The target is enamine/imine deaminase from saccharomyceta.

Target sequence: MSDFSIVLTKDAPAPVGPYSQAIKTPSAIYCSGQIPLTPEGTLLEGTIGELTEQCCKNLSAVLKEAGSSIQKVVKVNIFLASMDDFAAMNVEYEKWFTHKPARSCVAVKTLPKNVTVEIEAIALP

Starting nanobody (VHH), numbered sequentially along the chain: EVQLVESGGGLVKPGGSLRLSCAASGFTFSYYTMAWFRQAPGKEREFVSKIFRKGTTYYADSVKGRFTISRDNAKNSLYLQMNSLRAEDTAVYYCARREVYDDKPRNIWGQGTLVTVSS

Modelled complex:
């Protein structure tokens, strides 16, 4: 018997590697990082705000499938290609995470497919 | 399948106006940055304008102030209002859906519509 389940929805980008969209346990839902892919798997061109929005849409779809929501997120990690994007990312981010969960935001050397933003979340069931 | 069909091209005198349309189908139009490019005879295809999904616009320097890009997401349509046309605007105009592939911008092209600016 396992203490977790695999979350999968067609309303978020399909996994393209050895990971699940999220893993649901009795105490928490651990969402994989989302990059600005459409559910069909196309990487968007857009402003940092539009790219952030797509990451949040993808997370929201995964959380909904898990029986949760963005409003139940307690921890967020944000990975940026540059901290120059911090303020513009925040403008979009705050529209989604109005409850102000715990957060880390860092700039990294590279991200998958050389995107400029990736967001992961941990939520309550 | 992705389809982009341009219309509204034609012959116009210098100083005139034209409005180009692009009807999109086969994809979720509202997700994508859309663009206009043009190709004059014997020249490479060049950027004219793009519009992001939330409406932010960019223009080539040669058309700023004369051309206006717009979109109607409910009608899956992209537009280019071209005013104060000049002979050098003569070209086939292409609608494009913008995406990123192999870390670089990629265009999915329409068929094109011819604009001729001539006395």
């Amino acid at each position: 018997m396992s203490d977790f389940s695999i979350v999968l929805t067609k309303d978020a980008p399909a996994p393209v590697g050895p990971y699940s969209q999220a893993i649901k346990t009795p105490s928490a839902i651990y969402c994989s990082g989302q990059i600005p892919l459409t559910p069909e798997g196309t990487l968007l061109e857009g402003t940092i705000g539009e790219l952030t929005e797509q990451c949040c849409k993808n997370l929201s779809a995964v959380l909904k499938e898990a029986g949760s929501s963005i409003q139940k997120v307690v921890k967020v990690n944000i990975f940026l290609a540059s901290m120059d994007d911090f303020a513009a990312m925040n403008v979009e981010y705050e529209k989604w995470f109005t409850h102000k969960p715990a957060r880390s935001c860092v700039a990294v050397k590279t991200l998958p497919k050389n995107v400029t933003v990736e967001i992961e979340a941990i939520a309550l069931p | 399948e992705v389809q982009l069909v341009e219309s509204g091209g034609g012959l116009v005198k210098p100083g005139g106006s034209l409005r180009l349309s692009c009807a999109a189908s086969g994809f979720t139009f509202s997700y994508y940055t859309m663009a206009w490019f043009r190709q004059a005879p014997g020249k490479e295809r060049e950027f004219v304008s793009k519009i992001f999904r939330k409406g932010t616009t960019y223009y080539a320097d040669s058309v700023k102030g004369r051309f206006t890009i717009s979109r109607d997401n409910a009608k899956n349509s992209l537009y280019l209002q071209m005013n104060s046309l000049r002979a050098e605007d003569t070209a086939v105009y292409y609608c494009a859906r913008r995406e990123v592939y192999d870390d670089k911008p990629r265009n999915i092209w329409g068929q094109g519509t011819l604009v001729t600016v001539s006395s």

All structures and outcomes here are computed predictions, and none has been tested by experiment.

## Variant 1: E99->L

According to the structural model, E99->L in the binder's CDR3 sharply decreases binding to the target. In the starting design, E99 rests against target T42. With leucine there, the nanobody can no longer be placed reliably, so there are no new contacts to compare.

The glutamate makes no salt bridge to the target, and its modest contact hardly explains so large a loss. It may help shape CDR3 or suit a partly exposed position better than a hydrophobic residue does. The starting design remains the best design so far.

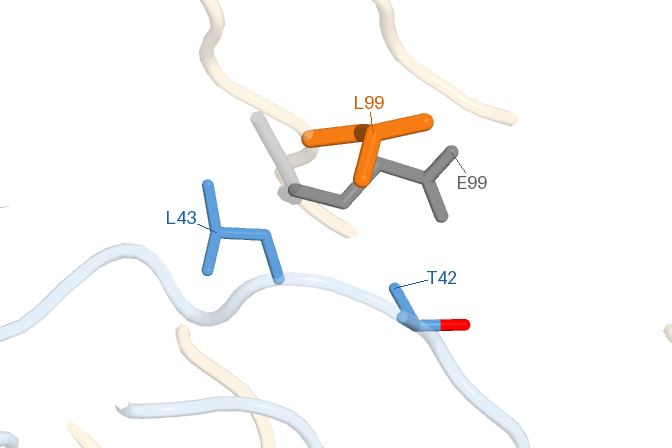
E99->L laid onto the earlier design's pose, with the old side chain in gray, the new one in orange, and target T42 and L43 in blue. The close-ups each come from a single predicted structure, whose polar contacts are dashed; the text counts only contacts that most of the models share.

## Variant 2: Y32->S

In the computational screen, Y32->S is predicted to weaken binding severely. This CDR1 tyrosine lies against T42 and L44 in a target loop, whereas the serine variant has no dependable binding orientation. Serine keeps a hydroxyl but has neither the reach nor the broad face of the ring, so it probably leaves that patch uncovered. Y32 stays.

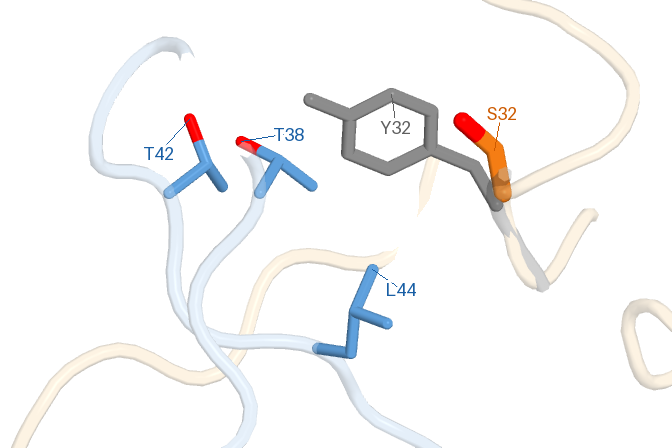
Y32->S laid onto the earlier design's pose, with target T38, T42 and L44.

## Variant 3: V100->M

For the V100->M variant, the result is a gain in predicted binding over the best design so far. V100 in CDR3 forms a backbone-to-backbone hydrogen bond with target L43 and sits against target L43 and E45. Methionine keeps all of this and also reaches target L44. Nearby, binder D102 gains a hydrogen bond to target N114, while binder D103 loses contact with it.

The likely benefit is that a longer, flexible hydrophobic side chain follows the loop's surface better than short, branched valine, though the shift around N114 may contribute. M100 is carried forward.

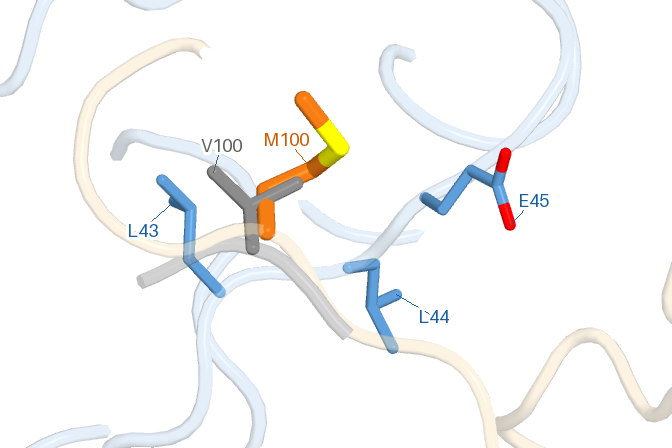
V100->M beside target L43, L44 and E45.

## Variant 4: Y31->P

Benchmarked against the best design so far, Y31->P ranks about equally for predicted binding. The CDR1 tyrosine leans on target T38 and P39, and proline touches target L44 instead. Binder Y32 loses a hydrogen bond to target T38, binder M100 loses its contact with target L44, and binder D103 returns to target N114.

Replacing an aromatic ring with a residue that restricts the backbone is a big chemical change. The even result suggests that this ring is dispensable, or that the new contacts offset the lost ones. The edit is not kept.

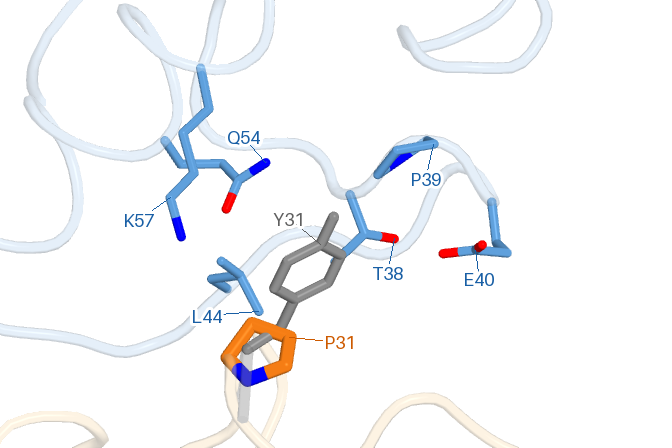
Y31->P with target residues including T38, P39, E40 and L44.

## Variant 5: F52->Y

The F52->Y variant's modelled binding roughly parallels that of the best design so far. F52 in CDR2 lies against target T47 and E50, where the loop leads into a helix. Tyrosine holds those contacts and adds target G46. In CDR3, the hydrogen bond from D102 to target N114 gives way to a contact from D103.

Both side chains offer the same flat ring, and the extra hydroxyl appears to be accommodated without adding anything useful. F52 stays.

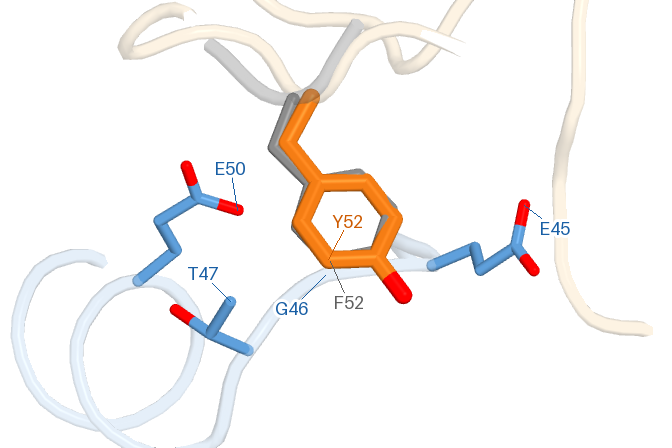
F52->Y beside target E45, G46, T47 and E50.

## Variant 6: R98->L

According to the structural model, R98->L greatly decreases binding. R98 in CDR3 lies along target E45 and forms a salt bridge with it, and the leucine variant yields no trustworthy complex.

Leucine can supply hydrocarbon surface, but it offers a carboxylate neither a positive charge nor a hydrogen bond donor. Losing arginine's pairing with E45 is a plausible cause of the drop. R98 is retained.

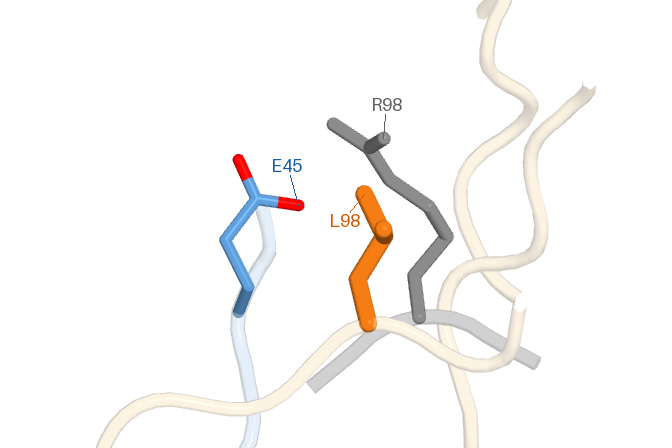
R98->L beside target E45.

## Variant 7: F52->N

In the computational screen, F52->N is predicted to weaken binding by a wide margin. Phenylalanine covers target T47 and E50, but with asparagine the model cannot settle on where the binder sits.

A polar amide might look like a reasonable partner for threonine and glutamate. However, those residues also have carbon surfaces, and the tolerance for tyrosine suggests that a broad ring lying across them is what counts. The edit is dropped.

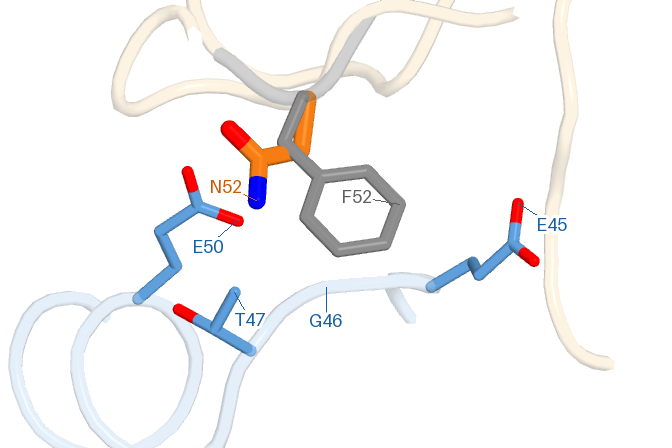
F52->N laid onto the earlier design's pose, with target E45, G46, T47 and E50.

## Variant 8: T56->L

For T56->L, predicted binding shows a gain over the best design so far. T56 in CDR2 has no consistent contact with the target, and leucine only grazes target T47. Elsewhere, binder Y32 loses its hydrogen bond to target T38.

These contacts do not explain the improvement. Leucine might shelter the edge of the interface or support the CDR2 conformation, but that is conjecture. L56 is carried forward alongside M100.

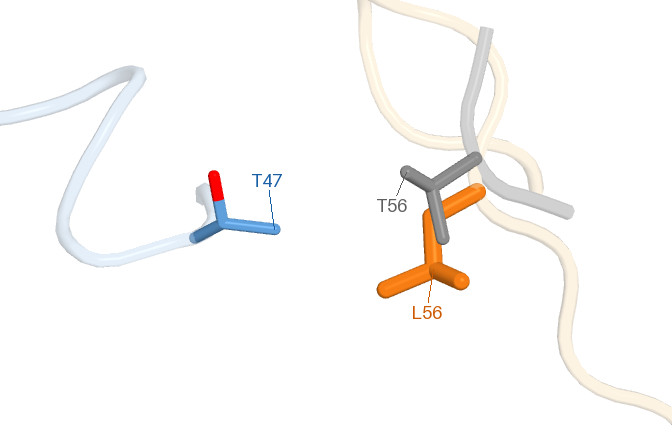
T56->L near target T47.

## Variant 9: F52->V

Benchmarked against the best design so far, F52->V ranks far lower for predicted binding. In this background the binder's ring spans target G46, T47 and E50. The valine variant has no reliable placement.

Valine is hydrophobic and still fares badly, as polar asparagine does, while tyrosine is tolerated. Together they suggest that position 52 needs aromatic size and shape, which a small branched side chain cannot supply. F52 stays.

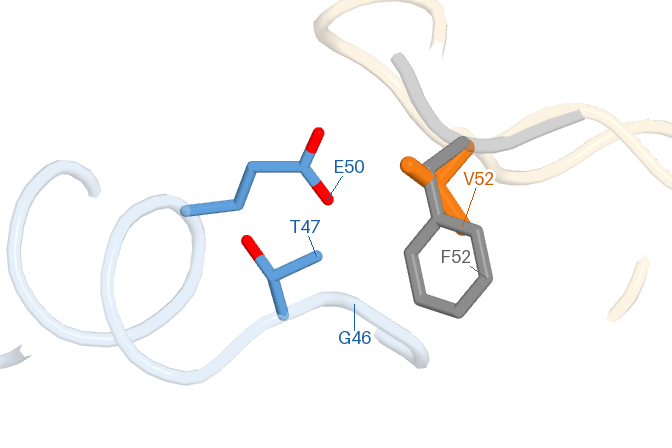
F52->V laid onto the earlier design's pose, with target G46, T47 and E50.

## Variant 10: D103->G

The D103->G variant outperforms the best design so far in modelled binding. D103 in CDR3 rests against target N114, in a loop near the target's C-terminus. Glycine trades that contact for a backbone-to-backbone hydrogen bond with target K113.

Glycine has no side chain to accommodate and can adopt backbone angles that are costly for other residues. That may let CDR3 settle more comfortably against this loop, with the hydrogen bond possibly a by-product of the fit. G103 joins L56 and M100.

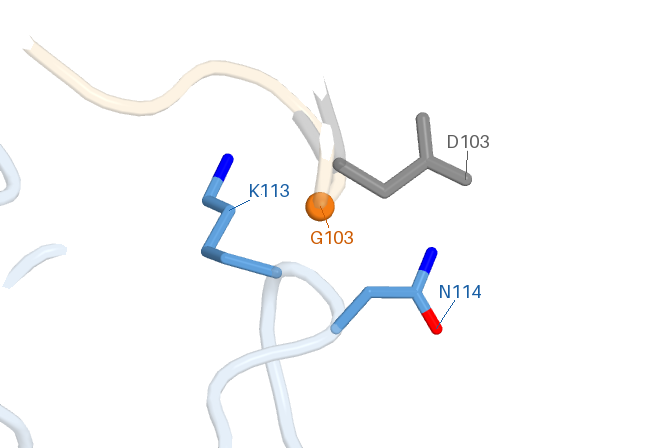
D103->G beside target K113 and N114.

## Variant 11: R98->Y

According to the structural model, R98->Y strongly decreases binding. Tyrosine still touches target E45, but the salt bridge is gone. Binder T33 exchanges its packing against E45 for a hydrogen bond, binder F52 loses target G46, and binder T28 picks up hydrogen bonds to target E40.

The new polar contacts evidently do not compensate. As with leucine, the inference is that bulk beside E45 cannot replace arginine's charged pairing. The edit is not kept.

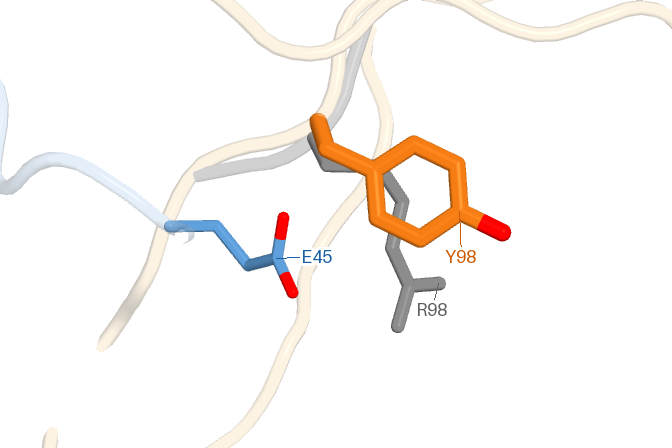
R98->Y beside target E45.

## Variant 12: K54->S

In the computational screen, K54->S is predicted to leave binding essentially unchanged. K54 in CDR2 forms salt bridges with target E53 and E92, but also sits near the positive charge of target K95. Serine gives up both the attraction and the repulsion. It keeps lysine's packing and backbone hydrogen bond with target E50, and adds a side-chain hydrogen bond there.

Elsewhere, binder T28 and Y32 gain hydrogen bonds to target E40, Y32 also bonds to target T38, and binder R53 loses the bond from its backbone to E50. These changes may simply cancel, which is a reason not to assume every salt bridge is essential. K54 stays.

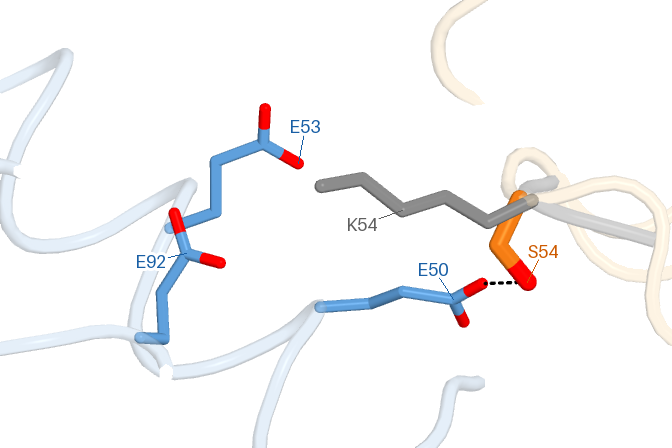
K54->S with target E50, E53 and E92.

## Variant 13: G103->H

For G103->H, the result is a loss in predicted binding relative to the best design so far. Histidine contacts target N114 and hydrogen bonds to it, but glycine's backbone bond to target K113 disappears, as does the bond from binder D102 to N114.

Both aspartate and histidine put a side chain against N114, and both rank below glycine. This fits the idea that smallness or backbone freedom matters more here than side-chain contact. G103 is retained.

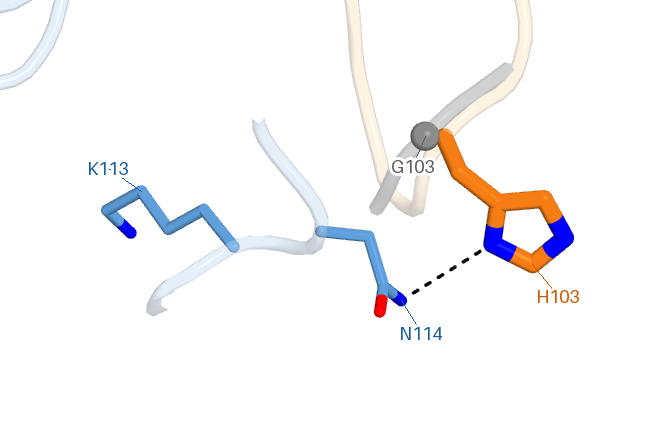
G103->H beside target K113 and N114.

## Variant 14: R98->K

Benchmarked against the best design so far, R98->K ranks much lower for predicted binding. Lysine keeps the positive charge and touches target E45, yet it does not form the salt bridge. Binder T33 loses its packing on E45, while target E50 loses a backbone hydrogen bond from binder R53 and packing from binder K54. New contacts from binder T28 and Y31 to target E40 do not make up the difference.

Charge alone therefore seems insufficient. Arginine's longer reach and flat guanidinium group probably meet the carboxylate in a way that lysine, tyrosine and leucine cannot. R98 stays.

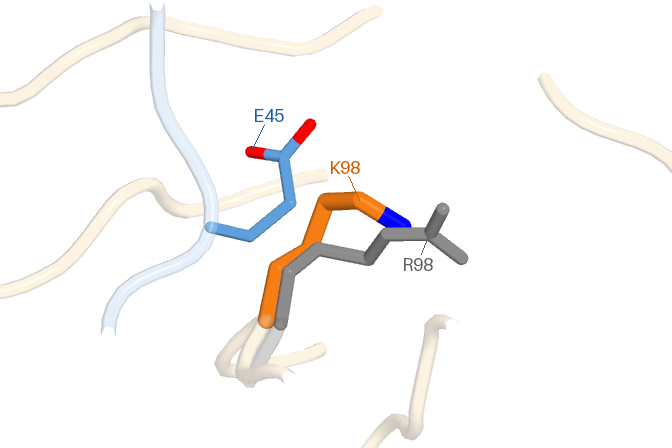
R98->K beside target E45.

## Variant 15: D102->G

The D102->G variant's computed binding is about level with that of the best design so far. D102 in CDR3 hydrogen bonds to target N114, whereas glycine only brushes it. Binder G103 also loses its backbone bond to target K113.

Neither bond appears essential, so the advantage of G103 probably does not rest on its K113 bond alone. The edit is not carried forward.

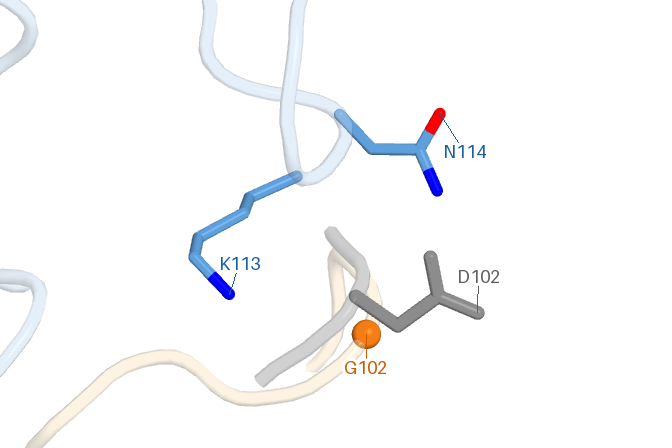
D102->G beside target K113 and N114.

## The overall best design and what the target wants

The overall best design is T56->L + V100->M + D103->G. It ranks far above the start for predicted binding, and its interface is modelled with confidence.

Final sequence: EVQLVESGGGLVKPGGSLRLSCAASGFTFSYYTMAWFRQAPGKEREFVSKIFRKGLTYYADSVKGRFTISRDNAKNSLYLQMNSLRAEDTAVYYCARREMYDGKPRNIWGQGTLVTVSS

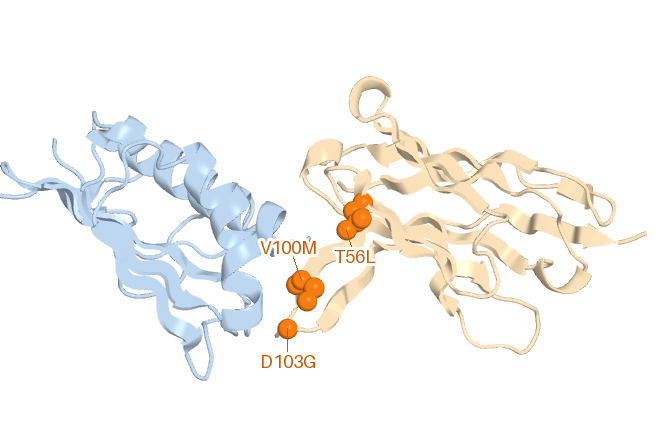
The whole final complex, with the target in pale blue, the binder in pale orange, and the side chains that differ from the start as orange spheres.

The predictions favor a binder that grips the target loop from T38 to T47 and the acidic helix after it. Target E45 is central, forming salt bridges with binder R98 and K50 while binder T33 hydrogen bonds to its backbone. Binder R53 engages target E50, E53 and Q54 on the helix. T33, K50 and R53 are never varied, so their importance is inferred only from contacts.

Among the tested binder positions, the predictions favor arginine specifically at 98, an aromatic ring at 52, tyrosine at 32 and glutamate at 99, although the last two are each compared with just one substitute. They also prefer the longer hydrophobic methionine at 100, glycine at 103 and, for unclear reasons, leucine at 56. Positions 31, 54 and 102 each tolerate the replacement tried and look like the places with the most room for change.

The edits to avoid, by these predictions, are trading the rings at 32 or 52 for small side chains, putting leucine at 99, adding bulk at 103, and replacing R98, even with lysine.